# Minibinder design against a Paracoccaceae DUF5946 family protein

Target sequence: MSVCPGCLGRFADIEGPVHAYLKGSAGCWARFGQALALQYSDHRYWPTHQLLTDAYSLQHSPGDDLRARRSARVHLAALYAQIHLGQSEARLVALRKALSDPALADLPTVWPVPSVSIAEIDISEPARHLHSVERFARAVLSDWLDYHSIAAQLCKV

Starting binder sequence: MDDDDEFLEFAMYYIYKFAQSLIFLFFSDLNSEEFEEAKRYLIRIIIKLLERENVKDIESVFRFFSENRQKLFDIAEELADEFPDR

Structure prediction before any mutation:
């Protein structure tokens, strides 16, 4: 077992692919990949797909890499929009395009301590999976509470 | 609408969603034009791969996405390397 540098969760100590600029161990990335493979396998799992990807990406974005910081901005705003503003998938696509503007301020460099990891995602049947993703996404957003004012402002673009 | 039209409509919806998922995961700073360009490229590749697999029903489309996830991730990440630092 090894500790993921992005979420501090413990996962299998394996060699394998990792994301190019998100901070995460290969074991964590592999577990995330397992959850995504489930979601992709059946339309009944798709309703929480955006929640899962935004929460995971935000959680693993800390660092000095400009791509990671811009990714964090987009995923924070998208996660906030879904959970607090109830915004549609079409609006989330538009938000991502608007938040690509390099003139927009980057997020502050102080990262919250994660309270959950991808290990909390249930991979059994659709209802359990969807609930686990909602719990995971809300916990990640709660960890970012100090940034909710910034997130709300980003959602206005 | 006949069975072929129903399949194509449903499959294209999820092909578009899958392509957007790849962009959301691997691209950090695309403007609107680059977003649409990347999306069109990924959709074209996904369609070509589905045609090579002779995929003809929606359950097979989902199985393809699930079974080929890492391969499609690798393709998306290679495309993203062409867009960074623009």
């Amino acid at each position: 077992m090894s500790v993921c540098p992005g979420c501090l969760g413990r996962f299998a100590d394996i060699e394998g692919p990792v994301h190019a600029y998100l901070k995460g161990s290969a074991g964590c990335w592999a577990r995330f990949g397992q959850a995504l493979a489930l979601q992709y396998s059946d339309h009944r799992y798709w309703p929480t797909h955006q929640l899962l990807t935004d929460a995971y990406s935000l959680q693993h974005s800390p660092g000095d890499d400009l791509r990671a910081r811009r990714s964090a901005r987009v995923h924070l705003a998208a996660l906030y929009a879904q959970i607090h503003l109830g915004q549609s998938e079409a609006r989330l696509v538009a938000l991502r395009k608007a938040l690509s503007d390099p003139a927009l301020a980057d997020l502050p460099t102080v990262w919250p301590v994660p309270s959950v990891s991808i290990a909390e995602i249930d991979i059994s049947e659709p209802a359990r999976h969807l609930h686990s993703v909602e719990r995971f996404a809300r916990a990640v957003l709660s960890d970012w509470l100090d940034y909710h004012s910034i997130a709300a402002q980003l959602c206005k673009v | 609408m006949d069975d072929d039209d129903e399949f194509l409509e449903f499959a294209m919806y999820y092909i578009y969603k899958f392509a957007q998922s790849l962009i959301f995961l691997f691209f950090s700073d695309l403007n609107s034009e680059e977003f649409e360009e990347a999306k069109r490229y990924l959709i074209r590749i996904i369609i070509k791969l589905l045609e090579r697999e002779n995929v003809k029903d929606i359950e097979s489309v989902f199985r393809f996405f699930s079974e080929n996830r890492q391969k499609l991730f690798d393709i998306a990440e290679e495309l993203a390397d062409e867009f960074p630092d623009r």

The target was a DUF5946 family protein from Paracoccaceae, possibly a single domain of it, and the binder was an 86-residue minibinder. The site was mostly helical. The binder's first helix lay against the target's His19, Trp29, Tyr40, Trp46 and His49. The following loop and second helix faced the target's Arg67, Arg70 and Lys97, and the third helix ran along target residues Trp29 to Trp46.

All structures and outcomes here were computed by a prediction model, not measured in a lab. Each candidate was made from the current lead, initially the starting binder, and compared with it.

Candidate 1 changed phenylalanine 27 to methionine, phenylalanine 62 to aspartate and phenylalanine 65 to leucine. On this prediction, the substitutions would make binding much weaker. The model could not place the binder reliably, so no new contacts could be read. In the third helix, Phe62 had covered the target's Ser41, Asp42, His43 and Trp46, and Phe65 had touched its Tyr40; Phe27 lay at the fringe. A negative charge beside the target's Asp42 was a plausible cause, though untested alone.

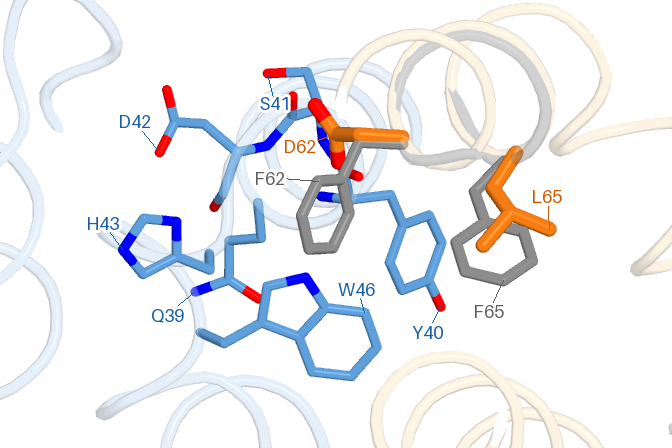
Phenylalanine 62 to aspartate and phenylalanine 65 to leucine, overlaid on the earlier pose near target Tyr40, Asp42 and Trp46, with old side chains gray, new ones orange and target residues blue. These views use one predicted model apiece and draw its polar contacts as dashes; the text goes by what most predictions agree on, which may be fewer bonds.

Candidate 2 changed tyrosine 14 to leucine, serine 28 to aspartate and aspartate 81 to tyrosine. This variant's engagement with the target likely faded sharply. Leu14, in the first helix, lost the tyrosine's contacts with the target's His43 and Trp46, and Tyr81 found no lasting partner. In the loop, Asp28 gained hydrogen bonds to the target's Tyr21, Ser71 and His75, which may not have repaid the cost of partly burying a charge.

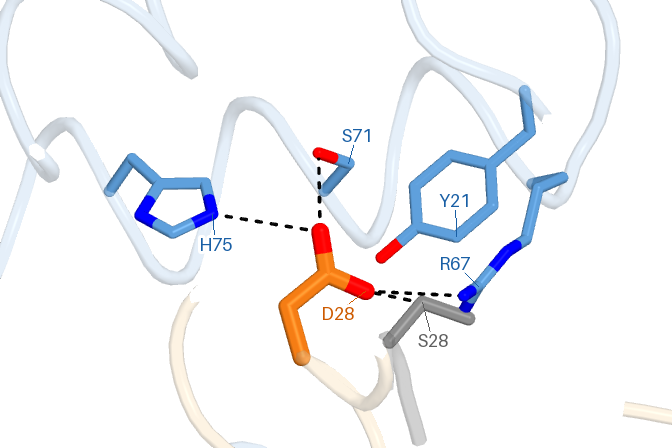
Serine 28 to aspartate, with target Tyr21, Arg67, Ser71 and His75.

Candidate 3 changed phenylalanine 18 to asparagine and arginine 69 to methionine. The pair was likely a major setback. Small, polar Asn18 still met the target's Tyr40 but no longer reached its Trp46. Met69, in the third helix, covered the same surface as arginine, but its side chain could not donate the hydrogen bond to the target's Gly33 backbone. Either loss could have mattered.

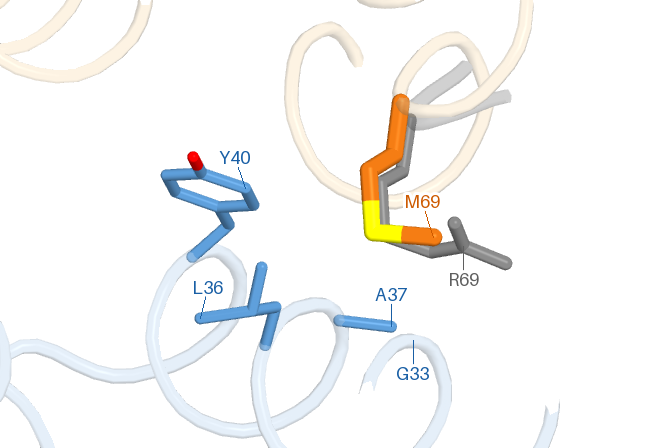
Arginine 69 to methionine, with target Gly33, Leu36, Ala37 and Tyr40.

Candidate 4 changed phenylalanine 18 to isoleucine and glutamate 77 to glutamine. With these introduced, binding was predicted to improve, and the candidate became the current lead. Ile18 stayed against the target's Tyr40 and Trp46, suggesting that a nonpolar side chain sufficed without a ring. Gln77 shed a charge while keeping its hydrogen bond to the target's Ala20 backbone. Binder Phe73 shifted from the target's Tyr40 to its Phe32. The largely unchanged contacts did not explain the gain.

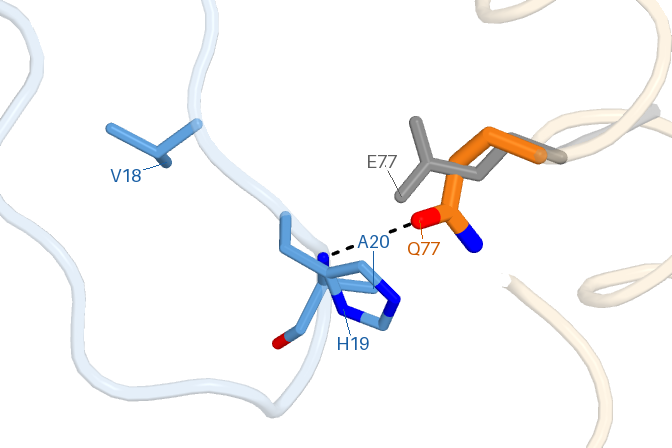
Glutamate 77 to glutamine, with target Val18, His19 and Ala20.

Candidate 5 changed serine 21 to threonine, serine 28 to threonine and arginine 69 to asparagine. Predicted binding suffered badly. Thr21 kept the hydrogen bond to the target's His49 and also touched its Thr53, while Thr28 added contact with its Arg70. The shorter Asn69 still bonded to the target's Gly33 backbone but lost its close fit against Gly33 and Leu36. That loss, or crowding by the added methyl groups, may have been responsible.

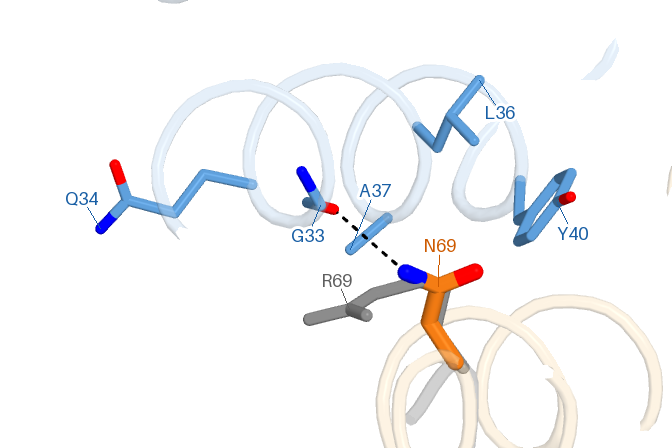
Arginine 69 to asparagine, with target Gly33, Leu36, Ala37 and Tyr40.

Candidate 6 changed phenylalanine 26 to tyrosine and serine 32 to aspartate. In this variant, the modelled interaction was weakened. Tyr26, at the end of the first helix, lay against the target's His19 and Trp29 as before, but its hydroxyl gained no target partner. Asp32, in the second helix, made fuller contact with the target's Lys97. An unpaired hydroxyl was one possible cost, though the contacts showed no clear cause.

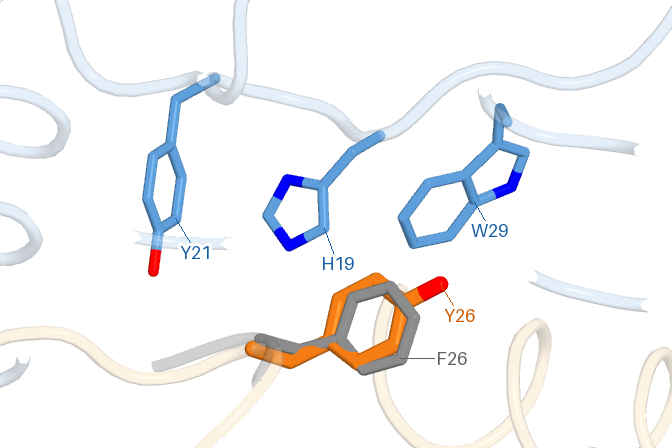
Phenylalanine 26 to tyrosine, with target His19, Tyr21 and Trp29.

Candidate 7 changed serine 21 to alanine, leucine 25 to tyrosine and glutamate 36 to proline. On this prediction, binding would be far weaker. No trustworthy arrangement of the complex emerged. Alanine lacked the hydroxyl that had bonded to the target's His49, and tyrosine may have been too large for the space beside its Trp29 and Phe32. Proline removed the salt bridge to the target's Lys97 and could have distorted the second helix.

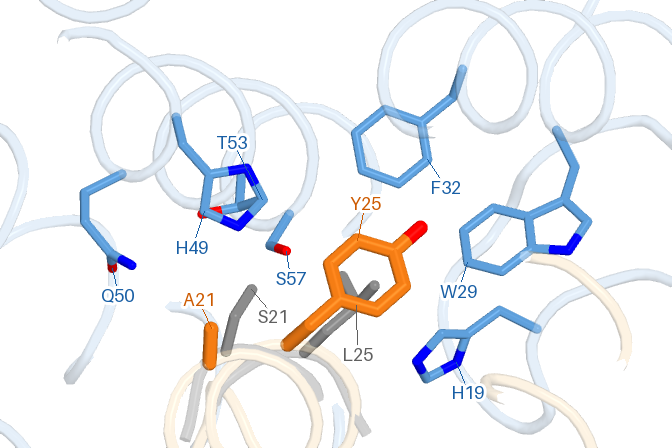
Leucine 25 to tyrosine and serine 21 to alanine, overlaid on the earlier pose near target Trp29, Phe32 and His49.

Candidate 8 changed phenylalanine 65 to leucine and arginine 69 to histidine. This variant's engagement likely remained steady, and the current lead was kept. Leu65 still rested against the target's Tyr40. His69 gave up the hydrogen bond to the target's Gly33 and the contact with Leu36, but covered Gly33, Ala37 and Tyr40. That hydrogen bond therefore appeared dispensable, at least with a flat, polar ring in this position.

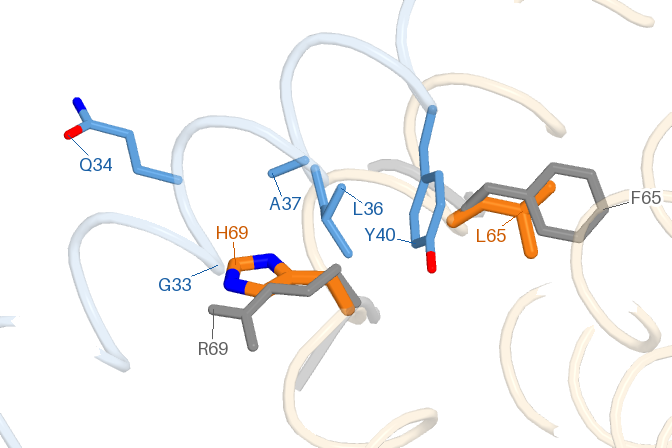
Arginine 69 to histidine and phenylalanine 65 to leucine, with target Gly33, Ala37 and Tyr40.

Candidate 9 changed leucine 25 to alanine, aspartate 29 to glutamate and phenylalanine 65 to leucine. The combination was likely a large setback. Ala25 lost contact with the target's Trp29 and Phe32, sitting instead by its Thr53, Ser57 and His75. Glu29 moved the loop's salt bridge from the target's Arg70 to Arg67, and Leu65 only grazed its Tyr40. Since Leu65 had been tolerated in candidate 8, an underfilled space at position 25 seemed a likelier cause.

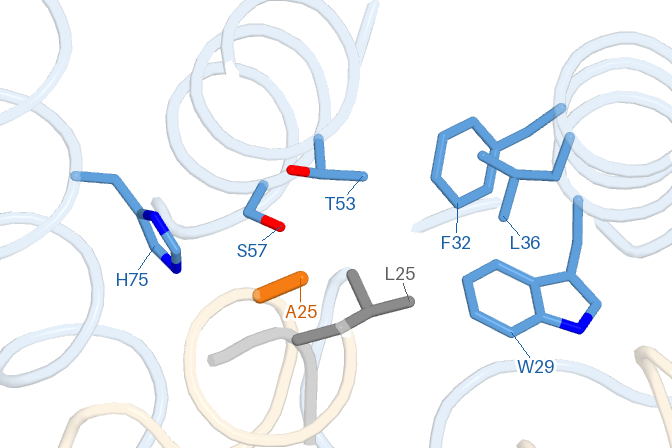
Leucine 25 to alanine, with target Trp29, Phe32, Thr53, Ser57 and His75.

Candidate 10 changed leucine 22 to arginine and phenylalanine 24 to leucine. With both in the first helix, binding was expected to weaken greatly. Arg22 gained a hydrogen bond to the target's Tyr40 but put a charge beside a largely nonpolar surface. Leu24 kept contact with the target's Arg96 and lost Val93, with no new polar bond in return. Binder Asp29 also lost its salt bridge to the target's Arg70.

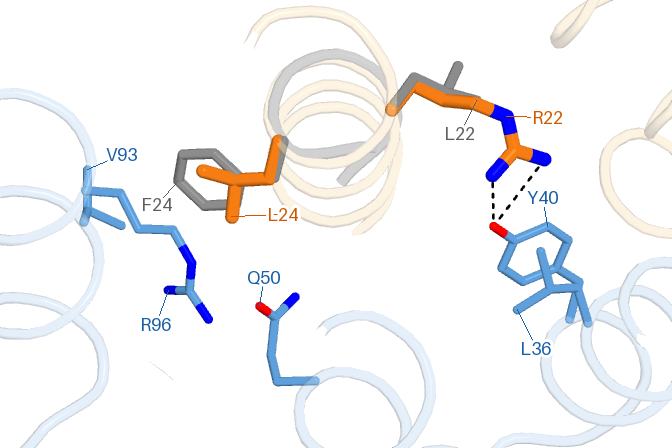
Phenylalanine 24 to leucine and leucine 22 to arginine, with target Tyr40, Val93 and Arg96.

Candidate 11 changed aspartate 29 to tyrosine and glutamine 70 to isoleucine. Predicted binding suffered. Tyr29 leaned on the target's Tyr21 and Arg67 but could not replace the salt bridge to Arg70, and binder Ser28 lost contact with that same Tyr21 and Arg67. Ile70 gave up only a glancing contact with the target's Pro17. Losing the acid beside the target's arginines was the more plausible cost.

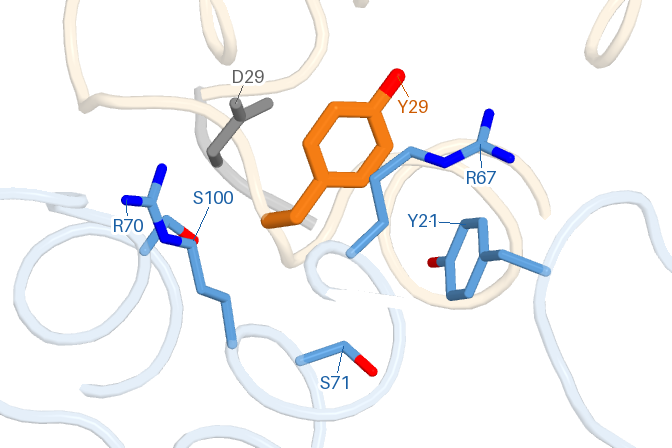
Aspartate 29 to tyrosine, with target Tyr21, Arg67 and Arg70.

Candidate 12 changed tyrosine 14 to lysine, phenylalanine 24 to aspartate and glutamine 70 to serine. The modelled interaction was preserved, and the current lead stayed. Asp24 lost the target's Val93 but formed a salt bridge to its Arg96 and a hydrogen bond to its Gln50, perhaps compensating in a way leucine could not. Lys14 left the target's His43 and only brushed Tyr40 and Trp46, while Ser70 had no regular partner.

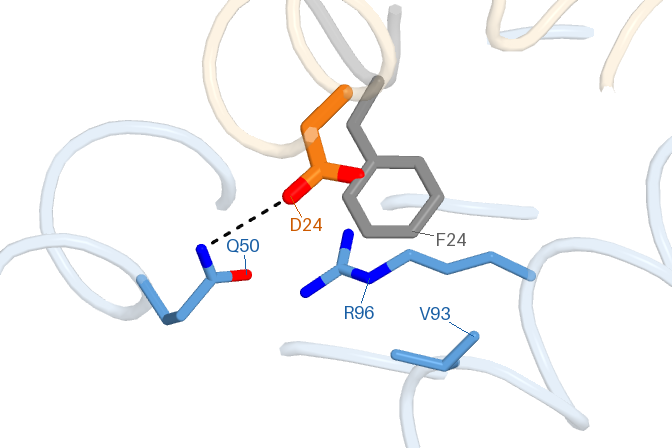
Phenylalanine 24 to aspartate, with target Gln50, Val93 and Arg96.

Candidate 13 changed phenylalanine 62 to asparagine, phenylalanine 65 to isoleucine and phenylalanine 73 to histidine. On this prediction, binding would be about the same, so none was kept. Asn62 hydrogen-bonded to the target's His43, and Ile65 stayed against its Tyr40. His73 traded contacts with the target's Trp29, Phe32 and Leu36 for a hydrogen bond to Tyr40. Tolerance of neutral asparagine supported the idea that charge had been the trouble with Asp62.

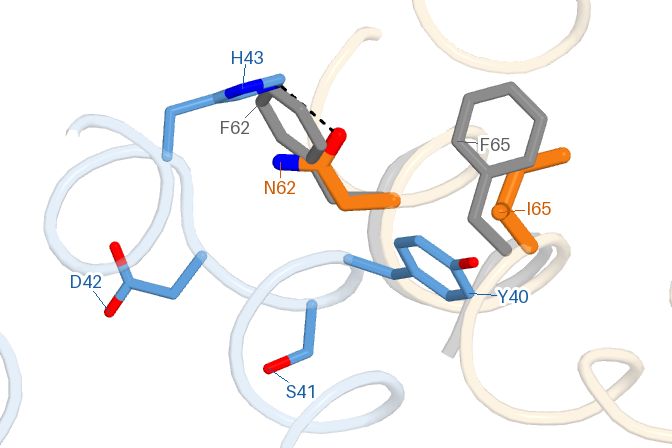
Phenylalanine 62 to asparagine and phenylalanine 65 to isoleucine, with target Tyr40, Ser41, Asp42 and His43.

Candidate 14 changed phenylalanine 62 to tyrosine and arginine 69 to histidine. Engagement with the target likely held steady, and the current lead was retained. Tyr62 kept the target's Ser41 and His43 and also reached Asp42. His69 again covered the target's Gly33, Ala37 and Tyr40 without the backbone hydrogen bond, reinforcing the inference that histidine could stand in for arginine.

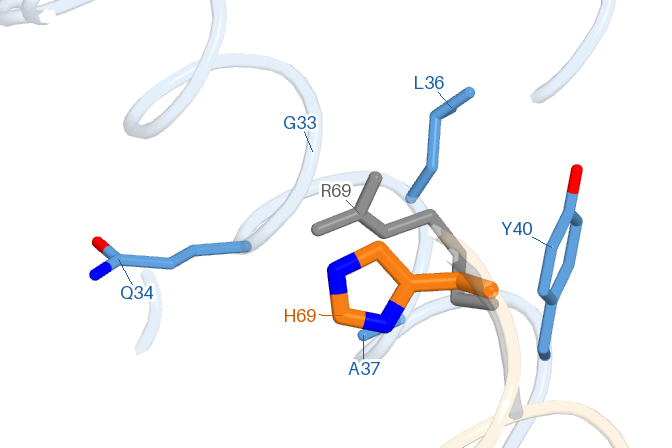
Arginine 69 to histidine, with target Gly33, Leu36, Ala37 and Tyr40.

Candidate 15 changed arginine 69 to alanine and phenylalanine 73 to tyrosine. The pair was likely a severe setback. Ala69 kept the target's Ala37 and Tyr40 but lost Gly33 and Leu36 altogether, probably leaving a gap. Tyr73 still met the target's Trp29 and Leu36 but lost Phe32 and, unlike His73, gained no hydrogen bond.

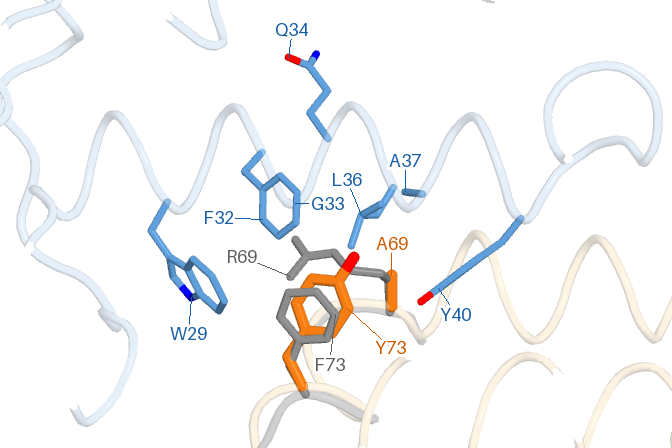
Phenylalanine 73 to tyrosine and arginine 69 to alanine, with target Trp29, Phe32, Gly33 and Leu36.

Candidate 16 changed tyrosine 14 to arginine, phenylalanine 27 to methionine and serine 32 to aspartate. With these introduced, binding was expected to improve, and the candidate became the current lead. Arg14 left the target's His43, lay against Trp46 and hydrogen-bonded to the backbone of Gln39 and Tyr40, a combination suited to its long chain and flat, charged tip. Asp32 formed a salt bridge with the target's Lys97, and Met27 remained peripheral. Binder Asp29 switched from the target's Arg70 to Arg67. No substitution could be credited alone, and Met27 and Asp32 had each appeared in a less favored candidate.

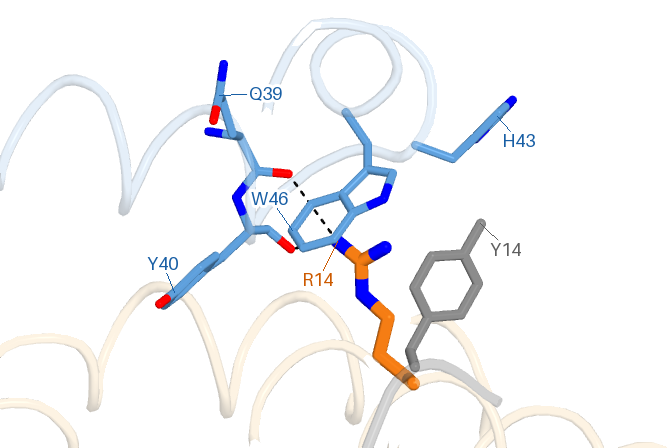
Tyrosine 14 to arginine, with target Gln39, Tyr40, His43 and Trp46.

Candidate 17 changed arginine 14 to phenylalanine, phenylalanine 26 to tyrosine and phenylalanine 65 to tyrosine. Predicted binding suffered heavily. Phe14 kept contact with the target's Trp46 but could not hydrogen-bond to the Gln39 and Tyr40 backbone. Tyr26 stayed against the target's His19 and Trp29 while losing a backbone hydrogen bond to Tyr21, and Tyr65 still touched Tyr40. The lost polar bonds were a plausible cause.

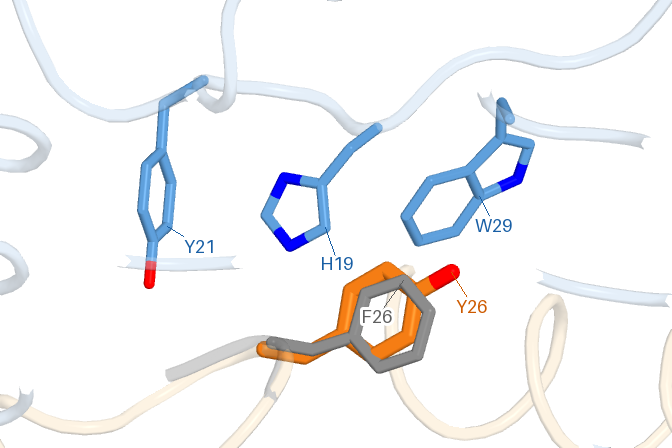
Phenylalanine 26 to tyrosine, with target His19, Tyr21 and Trp29.

The best design overall was candidate 16, which had a confidently modelled interface and was predicted to bind better than the start. It carried Ile18 and Gln77 from candidate 4, together with Arg14, Met27 and Asp32.

Final binder sequence: MDDDDEFLEFAMYRIYKIAQSLIFLFMSDLNDEEFEEAKRYLIRIIIKLLERENVKDIESVFRFFSENRQKLFDIAQELADEFPDR

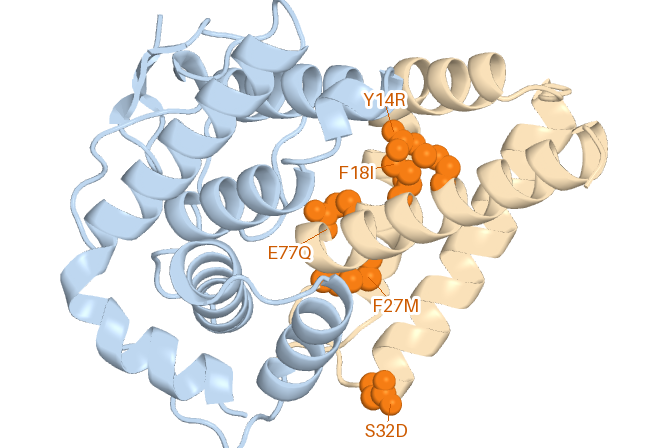
The whole final complex, with the target pale blue, the binder pale orange and side chains that differ from the start as orange spheres.

Because substitutions always came in groups, the preferences at single positions were inferences. The predictions favored a nonpolar core in the binder's first helix, with Ile18 against the target's Tyr40 and Trp46, and Leu25 and Phe26 around its Trp29. Polar residues supported this core: Arg14 at the target's Gln39 and Tyr40 backbone, and Ser21 at its His49. Position 24, beside the target's Arg96, took phenylalanine or a salt-bridging aspartate. A small Ser28 and acids at 29, 32 and 36 suited the target's Arg67, Arg70 and Lys97.

In the binder's third helix, the predictions favored arginine or histidine at 69 over the target's Gly33 and Ala37, and Gln77 at its Ala20 backbone. They tolerated phenylalanine, tyrosine or asparagine at 62, phenylalanine, leucine or isoleucine at 65, and phenylalanine or histidine at 73. They argued against an acid at 62 or 28, leucine or phenylalanine at 14, asparagine at 18, arginine at 22, a much larger or smaller residue at 25, tyrosine at 26 or 29, proline at 36, and methionine, asparagine or alanine at 69.